Mutations in a nanobody designed against a Burkholderiales peptidase M15A domain protein

The target was a peptidase M15A C-terminal domain-containing protein from Burkholderiales.

Target sequence: MAIIPNQINHVQVQFGLNVHNSVDSNLLAFLLQTIRPNIVDGPTLSSIYISSLKDQHNLPSRHMQGAGKAVDISRINGMKMSMHYPGDPAVKQITDALQLAFENWEGRRENFGPLFKRKHGQSYPVSGHADHIHFSVD

Starting nanobody, numbered sequentially: QVQLVETGGGLVQPGGSLKLSCAASGSIISIATMGWYRQAPGKQRELVATMGIKGDTDSEDSVKGRFTISRDNAKNTVYLQMNSLKPEDTAVYYCNAFIFGPPSKSYWGQGTQVTVSS

Predicted complex (target, then binder):
């Protein structure tokens, strides 16, 4: 387990209230390698927001504390994906780049987000909407 | 500097087949995540199928079992085999090459029209 820093390659990492920032070392390695200001050509990535999980009183939230196997990202440059994807070009391009990069990452499990929803490289038909990225590792 | 050119679109009857081609101007298909997207009138562009850099493929649920992405590295070309076509498959089909890096690069073709007449 490792701690997600509050800055990766000069990109600010903001956390939602009560977000557990301890994560599997493979998932942290993905973030450290991928999060950077020039992740795409054109728009600059300045910040990401790692959101808290909703409705945790009825879910096994202790999986998050003990496992650290997932991360949810809901904002790019302060802009919520729920409001700005796909309409804002920076939000769309950077969000898509994150999902495409993770889909090639060794040990990826769930890759859910606005572009596609996959588990272990296969389309995973979950009902839902493009309001955040969810990455998990084995 | 990468150019992608789609060919093979056209008019086809429901239940028919088409094979789209995406020729790249450079030898990039082995280092890119290749993708086929489509955009129907009045709708947003949507992902149809991808091929990762290791050659792994997947198609989205709406076309799974009917559409298959493939490549020919010697010809620097990616294909989309479309079988059992339905009127709802009518769209402009775009090839995309995504190369992760600082910065990541995304290259798009001009698109090719596929029309499935009902």
């Amino acid at each position: 387990m490792a701690i997600i820093p509050n800055q990766i390659n000069h990109v600010q990492v903001q956390f939602g209230l009560n977000v557990h920032n301890s994560v599997d070392s493979n998932l942290l390695a993905f973030l450290l390698q991928t999060i950077r200001p020039n992740i795409v050509d054109g728009p600059t990535l300045s910040s990401i927001y790692i959101s808290s999980l909703k409705d945790q009183h009825n879910l096994p939230s202790r999986h998050m504390q003990g496992a650290g196997k997932a991360v949810d990202i809901s904002r790019i440059n302060g802009m919520k994906m729920s409001m700005h994807y796909p309409g804002d070009p920076a939000v769309k391009q950077i969000t898509d780049a994150l999902q495409l990069a993770f889909e090639n990452w060794e040990g990826r499990r769930e890759n859910f987000g606005p572009l596609f929803k996959r588990k272990h490289g296969q389309s995973y038909p979950v009902s839902g909407h493009a309001d955040h990225i969810h990455f998990s590792v084995d | 500097q990468v150019q992608l050119v789609e060919t093979g679109g056209g008019l086809v009857q429901p239940g028919g087949s088409l094979k789209l081609s995406c020729a790249a101007s450079g030898s990039i298909i082995s280092i890119a995540t290749m993708g086929w997207y489509r955009q129907a009138p009045g709708k947003q562009r949507e992902l149809v199928a991808t091929m990762g850099i290791k050659g792994d493929t997947d198609s989205e649920d709406s076309v799974k079992g009917r559409f298959t992405i493939s490549r020919d590295n010697a010809k620097n070309t990616v294909y989309l085999q479309m079988n059992s076509l339905k009127p709802e498959d009518t769209a402009v089909y775009y090839c995309n090459a995504f190369i992760f890096g600082p910065p990541s690069k995304s290259y798009w073709g001009q698109g090719t029209q596929v029309t499935v007449s009902s």

Every structure and change in binding described here was predicted by computation, not measured.

The first candidate carried Phe98Ile and Pro103Leu in CDR3 and was predicted to bind worse than the starting design. Binder Phe98 had rested against target Ala97 and Leu100, and binder Pro103 against target Asn38. The candidate could not be placed reliably on the target, leaving the cause unclear.

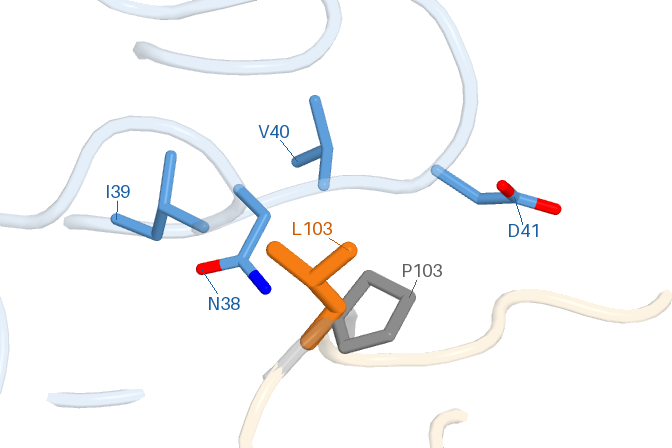
Pro103Leu overlaid on the earlier pose near target Asn38 to Asp41, with the old side chain gray, the new one orange and target residues blue. In every panel, a dashed line is a polar contact in that particular model; the description keeps to bonds found in a majority of the models.

With Gly52Phe in CDR2 and Phe100Gly in CDR3, the modelled interaction got stronger, and this candidate became the running best. Binder Gly52 had only grazed target Asn104, whereas the new ring lay against target Glu103, Phe116 and Arg118, plausibly filling empty space. Binder position 100 gave up its contacts with target Thr34 and Ala101. The nanobody also shifted: among other changes, its Asp56 gained a salt bridge to target Arg118, while its Thr33 and Thr50 lost hydrogen bonds. Neither mutation could be credited alone.

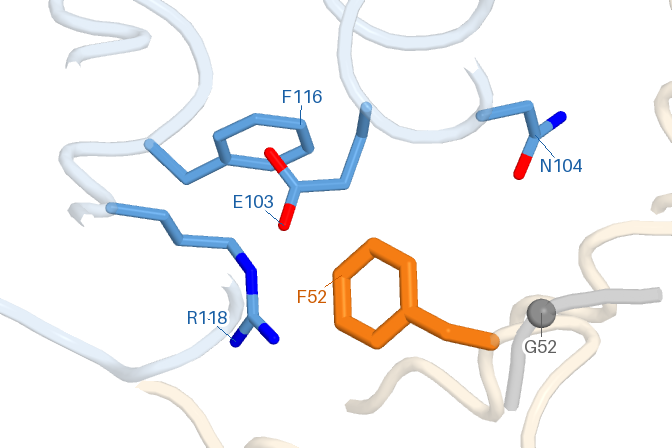
Gly52Phe beside target Glu103, Asn104, Phe116 and Arg118.

Phe52Pro came out behind the running best in the prediction. Proline still met target Glu103 but not Phe116 or Arg118. The pose moved, and binder Asp56 and Asp58 lost their salt bridges to target Arg118, suggesting that the aromatic ring had helped to position these charges.

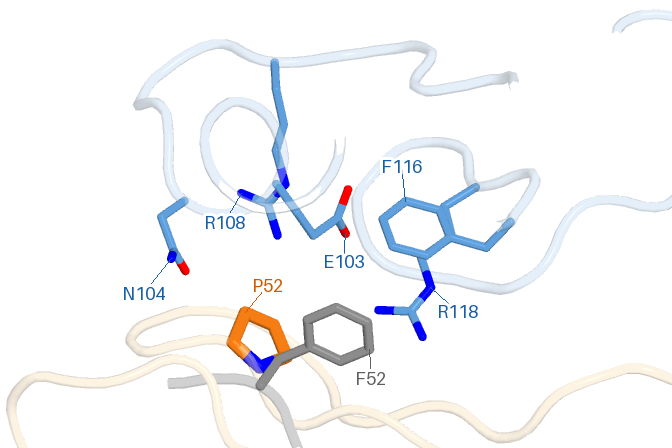
Phe52Pro with target Glu103, Phe116 and Arg118.

Asp56Ala together with Gly101Tyr was predicted to diminish binding greatly. Alanine removed the carboxylate that had paired with target Arg118, and tyrosine added bulk where glycine had just brushed target Gln33. No dependable complex emerged to show which mattered more.

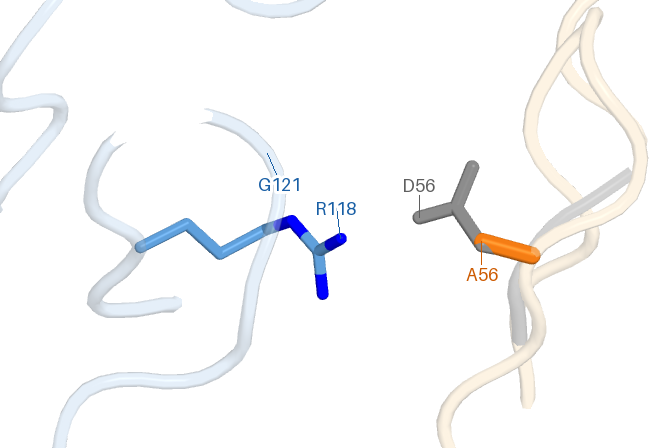
Asp56Ala near target Arg118 and Gly121.

Pro102Tyr left computed binding about the same and was not kept. Like proline, tyrosine lay against target Gln33 and Arg36. It added hydrogen bonds to the backbone and side chain of that glutamine, and binder Thr33 gained contact with target Leu100. The new bonds may merely have replaced bonds to water.

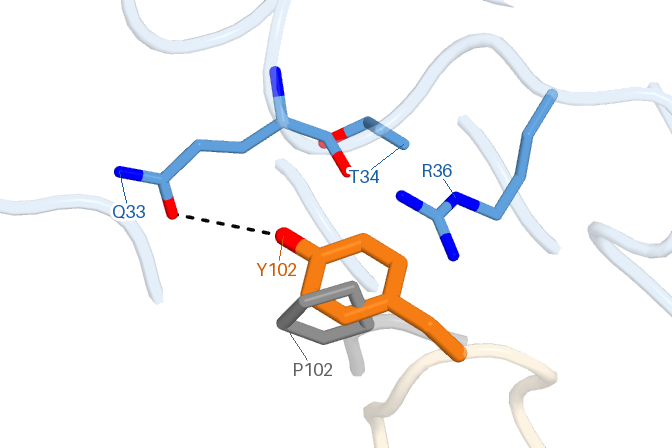
Pro102Tyr with target Gln33, Thr34 and Arg36.

Pro102Arg came out roughly level in the prediction, so proline stayed. Arginine retained the contact with target Gln33 but brought a positive charge close to target Arg36, where proline had packed. Any repulsion was apparently small or offset.

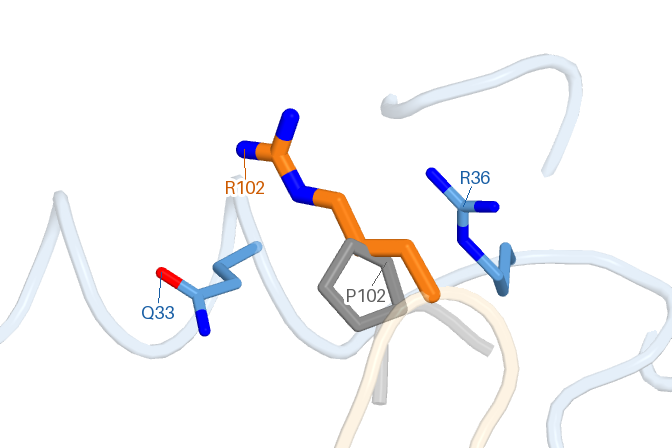
Pro102Arg beside target Gln33 and Arg36.

Ser104Asn in CDR3 was predicted to boost binding and was carried forward. In the running best, serine had only skimmed target Asn38, Ile39, Val40 and Ala101. Asparagine formed a hydrogen bond to the backbone of target Ile39, probably because its longer amide side chain could reach that loop from this pose.

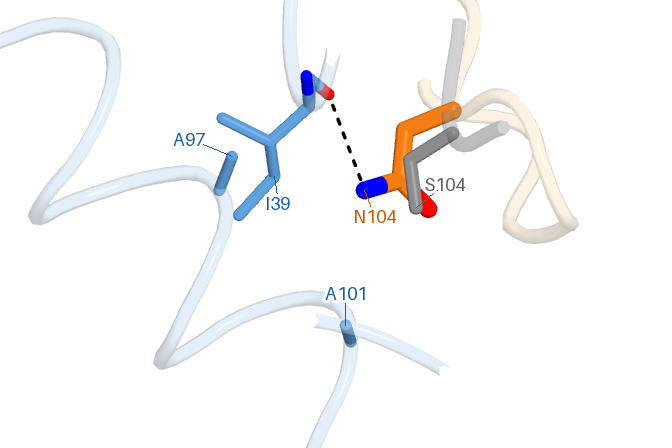
Ser104Asn with target Ile39, Ala97 and Ala101.

When Phe52Ile and Phe98Trp were combined, computed binding went down sharply. Binder Phe52 had covered target Glu103, Phe116 and Arg118, and binder Phe98 had sat on the helical target residues Ala97, Leu100 and Ala101. A branched side chain or a larger ring may have fitted poorly, but the candidate's placement was too uncertain to tell.

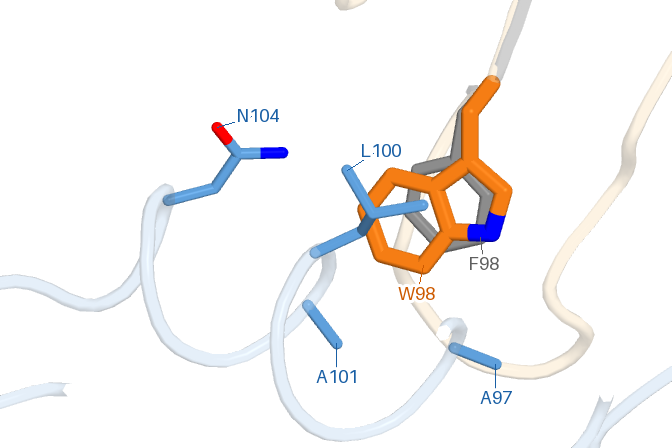
Phe98Trp overlaid on the earlier pose near target Ala97, Leu100, Ala101 and Asn104.

The candidate with Gly100Leu and Pro102Leu came out ahead in the prediction and became the running best. Binder Leu100 reached target Ala101 and Asn104, where glycine had made no lasting contact, and binder Leu102 leaned on target Arg36 without proline's contact to target Gln33. Binder Pro103 gained contact with target Asn38, and binder Asn104 added a main-chain hydrogen bond with target Ile39, although binder Phe98 lost target Ala101. Together, the leucines seem to have seated CDR3 more closely.

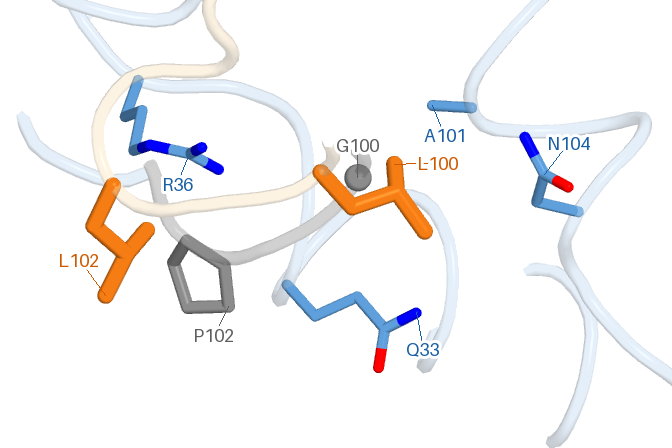
Gly100Leu and Pro102Leu with target Gln33, Arg36, Ala101 and Asn104.

Phe98Trp paired with Gly101His made the modelled interaction much weaker. Tryptophan kept target Ala97 and Leu100 and added Ala101, but histidine lost glycine's backbone hydrogen bond to target Arg36. Binder Thr33, Gln44 and Leu100 also parted from target Leu100, Pro86 and Ala101, respectively. New CDR2 contacts did not compensate, and the added bulk may have disturbed the fit of CDR3.

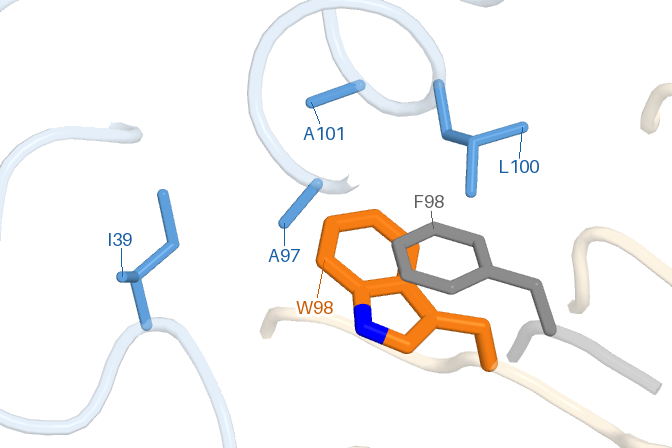
Phe98Trp among target Ile39, Ala97, Leu100 and Ala101.

A candidate bearing Asp58Glu and Leu102Pro was predicted to bind far worse. Glutamate preserved the salt bridge to target Arg118 and hydrogen-bonded to target Ser123, against which aspartate had packed. Proline, unlike leucine, scarcely reached target Arg36. The main-chain bond between binder Asn104 and target Ile39 disappeared, as did packing by binder Thr33 and Gln44. These losses may explain the drop but could not be assigned to either mutation.

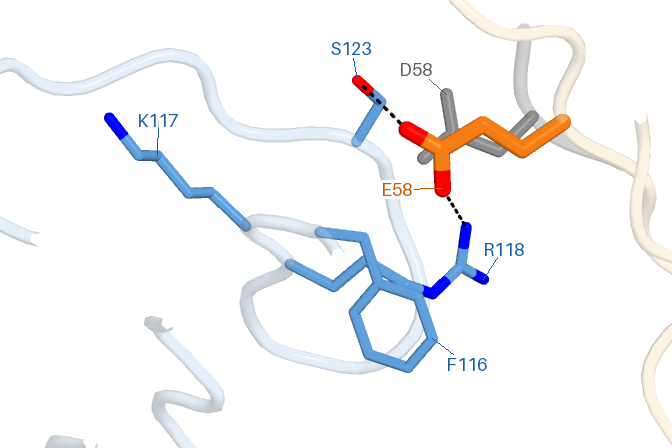
Asp58Glu near target Phe116, Lys117, Arg118 and Ser123.

Phe52Tyr with Asp56Asn fell far behind in the prediction. Both original side chains had engaged target Arg118, through packing and a salt bridge respectively. The added hydroxyl may have crowded the site, or the lost charge may have loosened it, but there was no trustworthy pose to inspect.

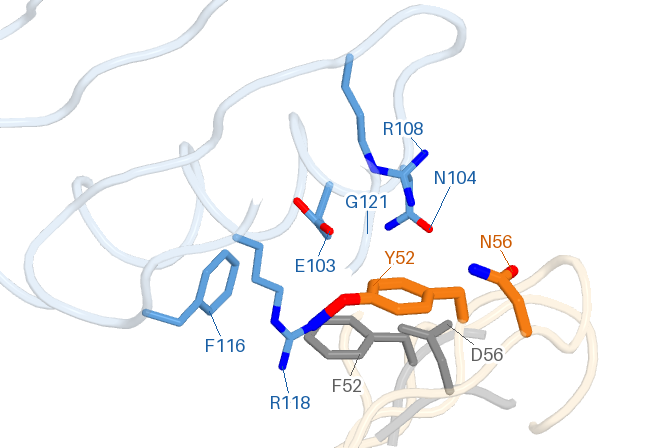
Phe52Tyr and Asp56Asn with target Glu103, Phe116 and Arg118.

After the binder mutation Asn104Ala, computed binding went down steeply. Alanine kept the main-chain hydrogen bond with target Ile39 and added another with target Asp41, but its methyl group could not reproduce asparagine's side-chain bond to the Ile39 backbone. That bond therefore appeared important.

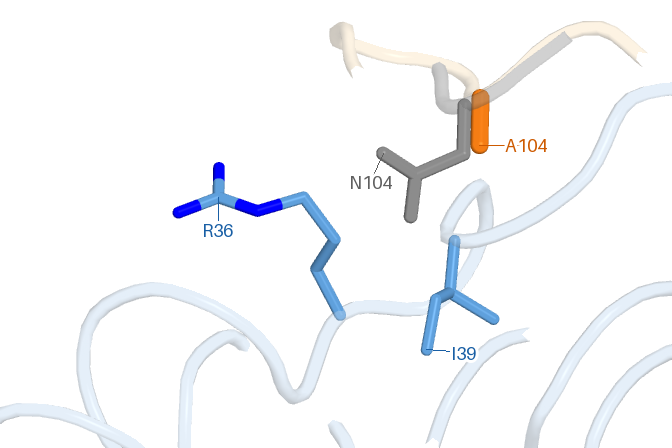
Binder Asn104Ala beside target Arg36 and Ile39.

Ile53Lys in CDR2 weakened the modelled interaction. Isoleucine had rested on target Asn104, which lysine hardly touched. A compact hydrophobic side chain probably suited this spot better than a flexible, charged one.

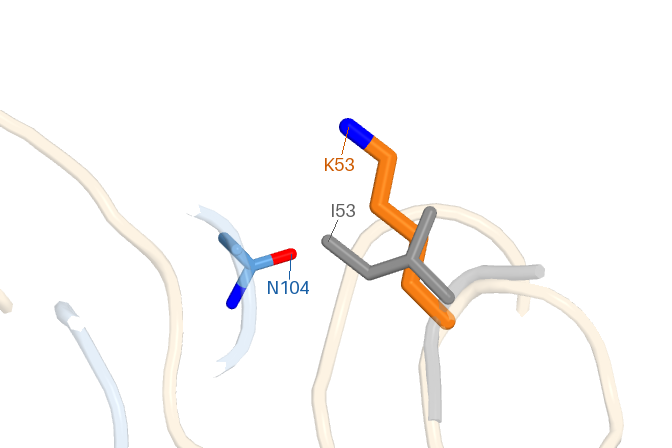
Ile53Lys next to target Asn104.

Asn104Gly in the binder was predicted to diminish binding severely, and no reliable arrangement of the complex was found. Glycine removed the amide that had bonded to target Ile39 and may also have made CDR3 more flexible.

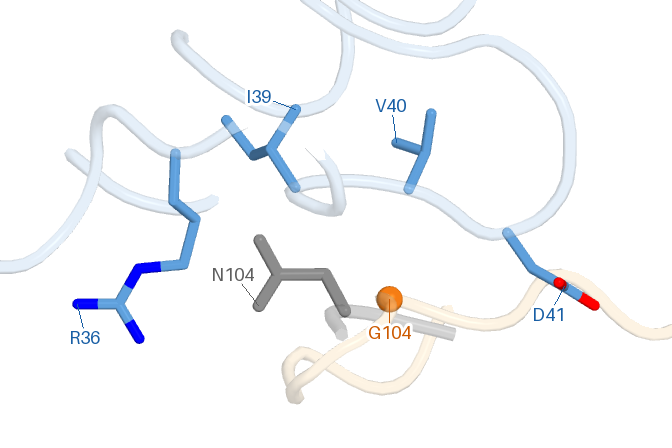
Binder Asn104Gly with target Arg36, Ile39, Val40 and Asp41.

With Asp58Ser and Lys105Asp, the nanobody was predicted to bind much worse. Serine removed a charge that had paired with target Arg118, while aspartate put a negative charge where lysine had lightly touched target Asp41. Either change could have been unfavorable, but the new contacts could not be modelled with confidence.

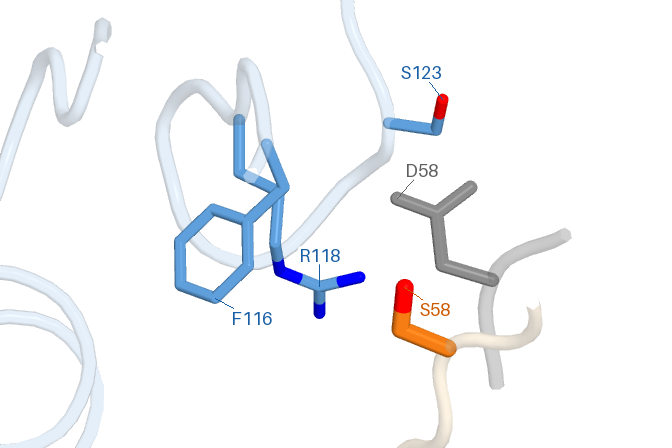
Asp58Ser near target Phe116, Arg118 and Ser123.

The best design overall carried Gly52Phe, Phe100Leu (by way of glycine), Pro102Leu and Ser104Asn. It was predicted to bind far better than the starting nanobody, with a confidently modelled interface.

Final sequence: QVQLVETGGGLVQPGGSLKLSCAASGSIISIATMGWYRQAPGKQRELVATMFIKGDTDSEDSVKGRFTISRDNAKNTVYLQMNSLKPEDTAVYYCNAFILGLPNKSYWGQGTQVTVSS

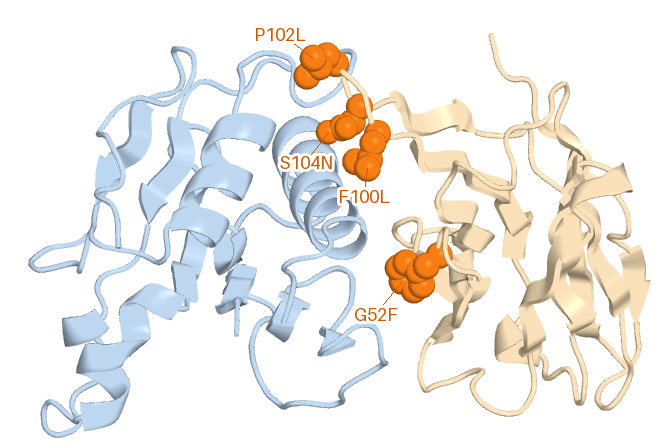
The final complex, with the target pale blue, the binder pale orange and side chains that differ from the start as orange spheres.

In CDR2, the predictions favored phenylalanine at position 52 against target Glu103, Phe116 and Arg118, isoleucine at 53 against target Asn104, and aspartates at 56 and 58 paired with target Arg118. In CDR3, they favored hydrophobic Phe98 and Leu100 on the helical target surface from Ala97 to Asn104. Binder Gly101, Leu102 and Pro103 followed the target loop from Arg36 to Asp41, and asparagine at binder position 104 supplied a side-chain hydrogen bond to the backbone of target Ile39.

Single mutations argued against proline at binder position 52, lysine at 53 and especially alanine or glycine at 104, whereas position 102 tolerated tyrosine or arginine in place of proline. Less certainly, because they were tried only in pairs, the predictions also disfavored replacing binder Phe98, enlarging binder Gly101 and neutralizing the aspartates that faced target Arg118.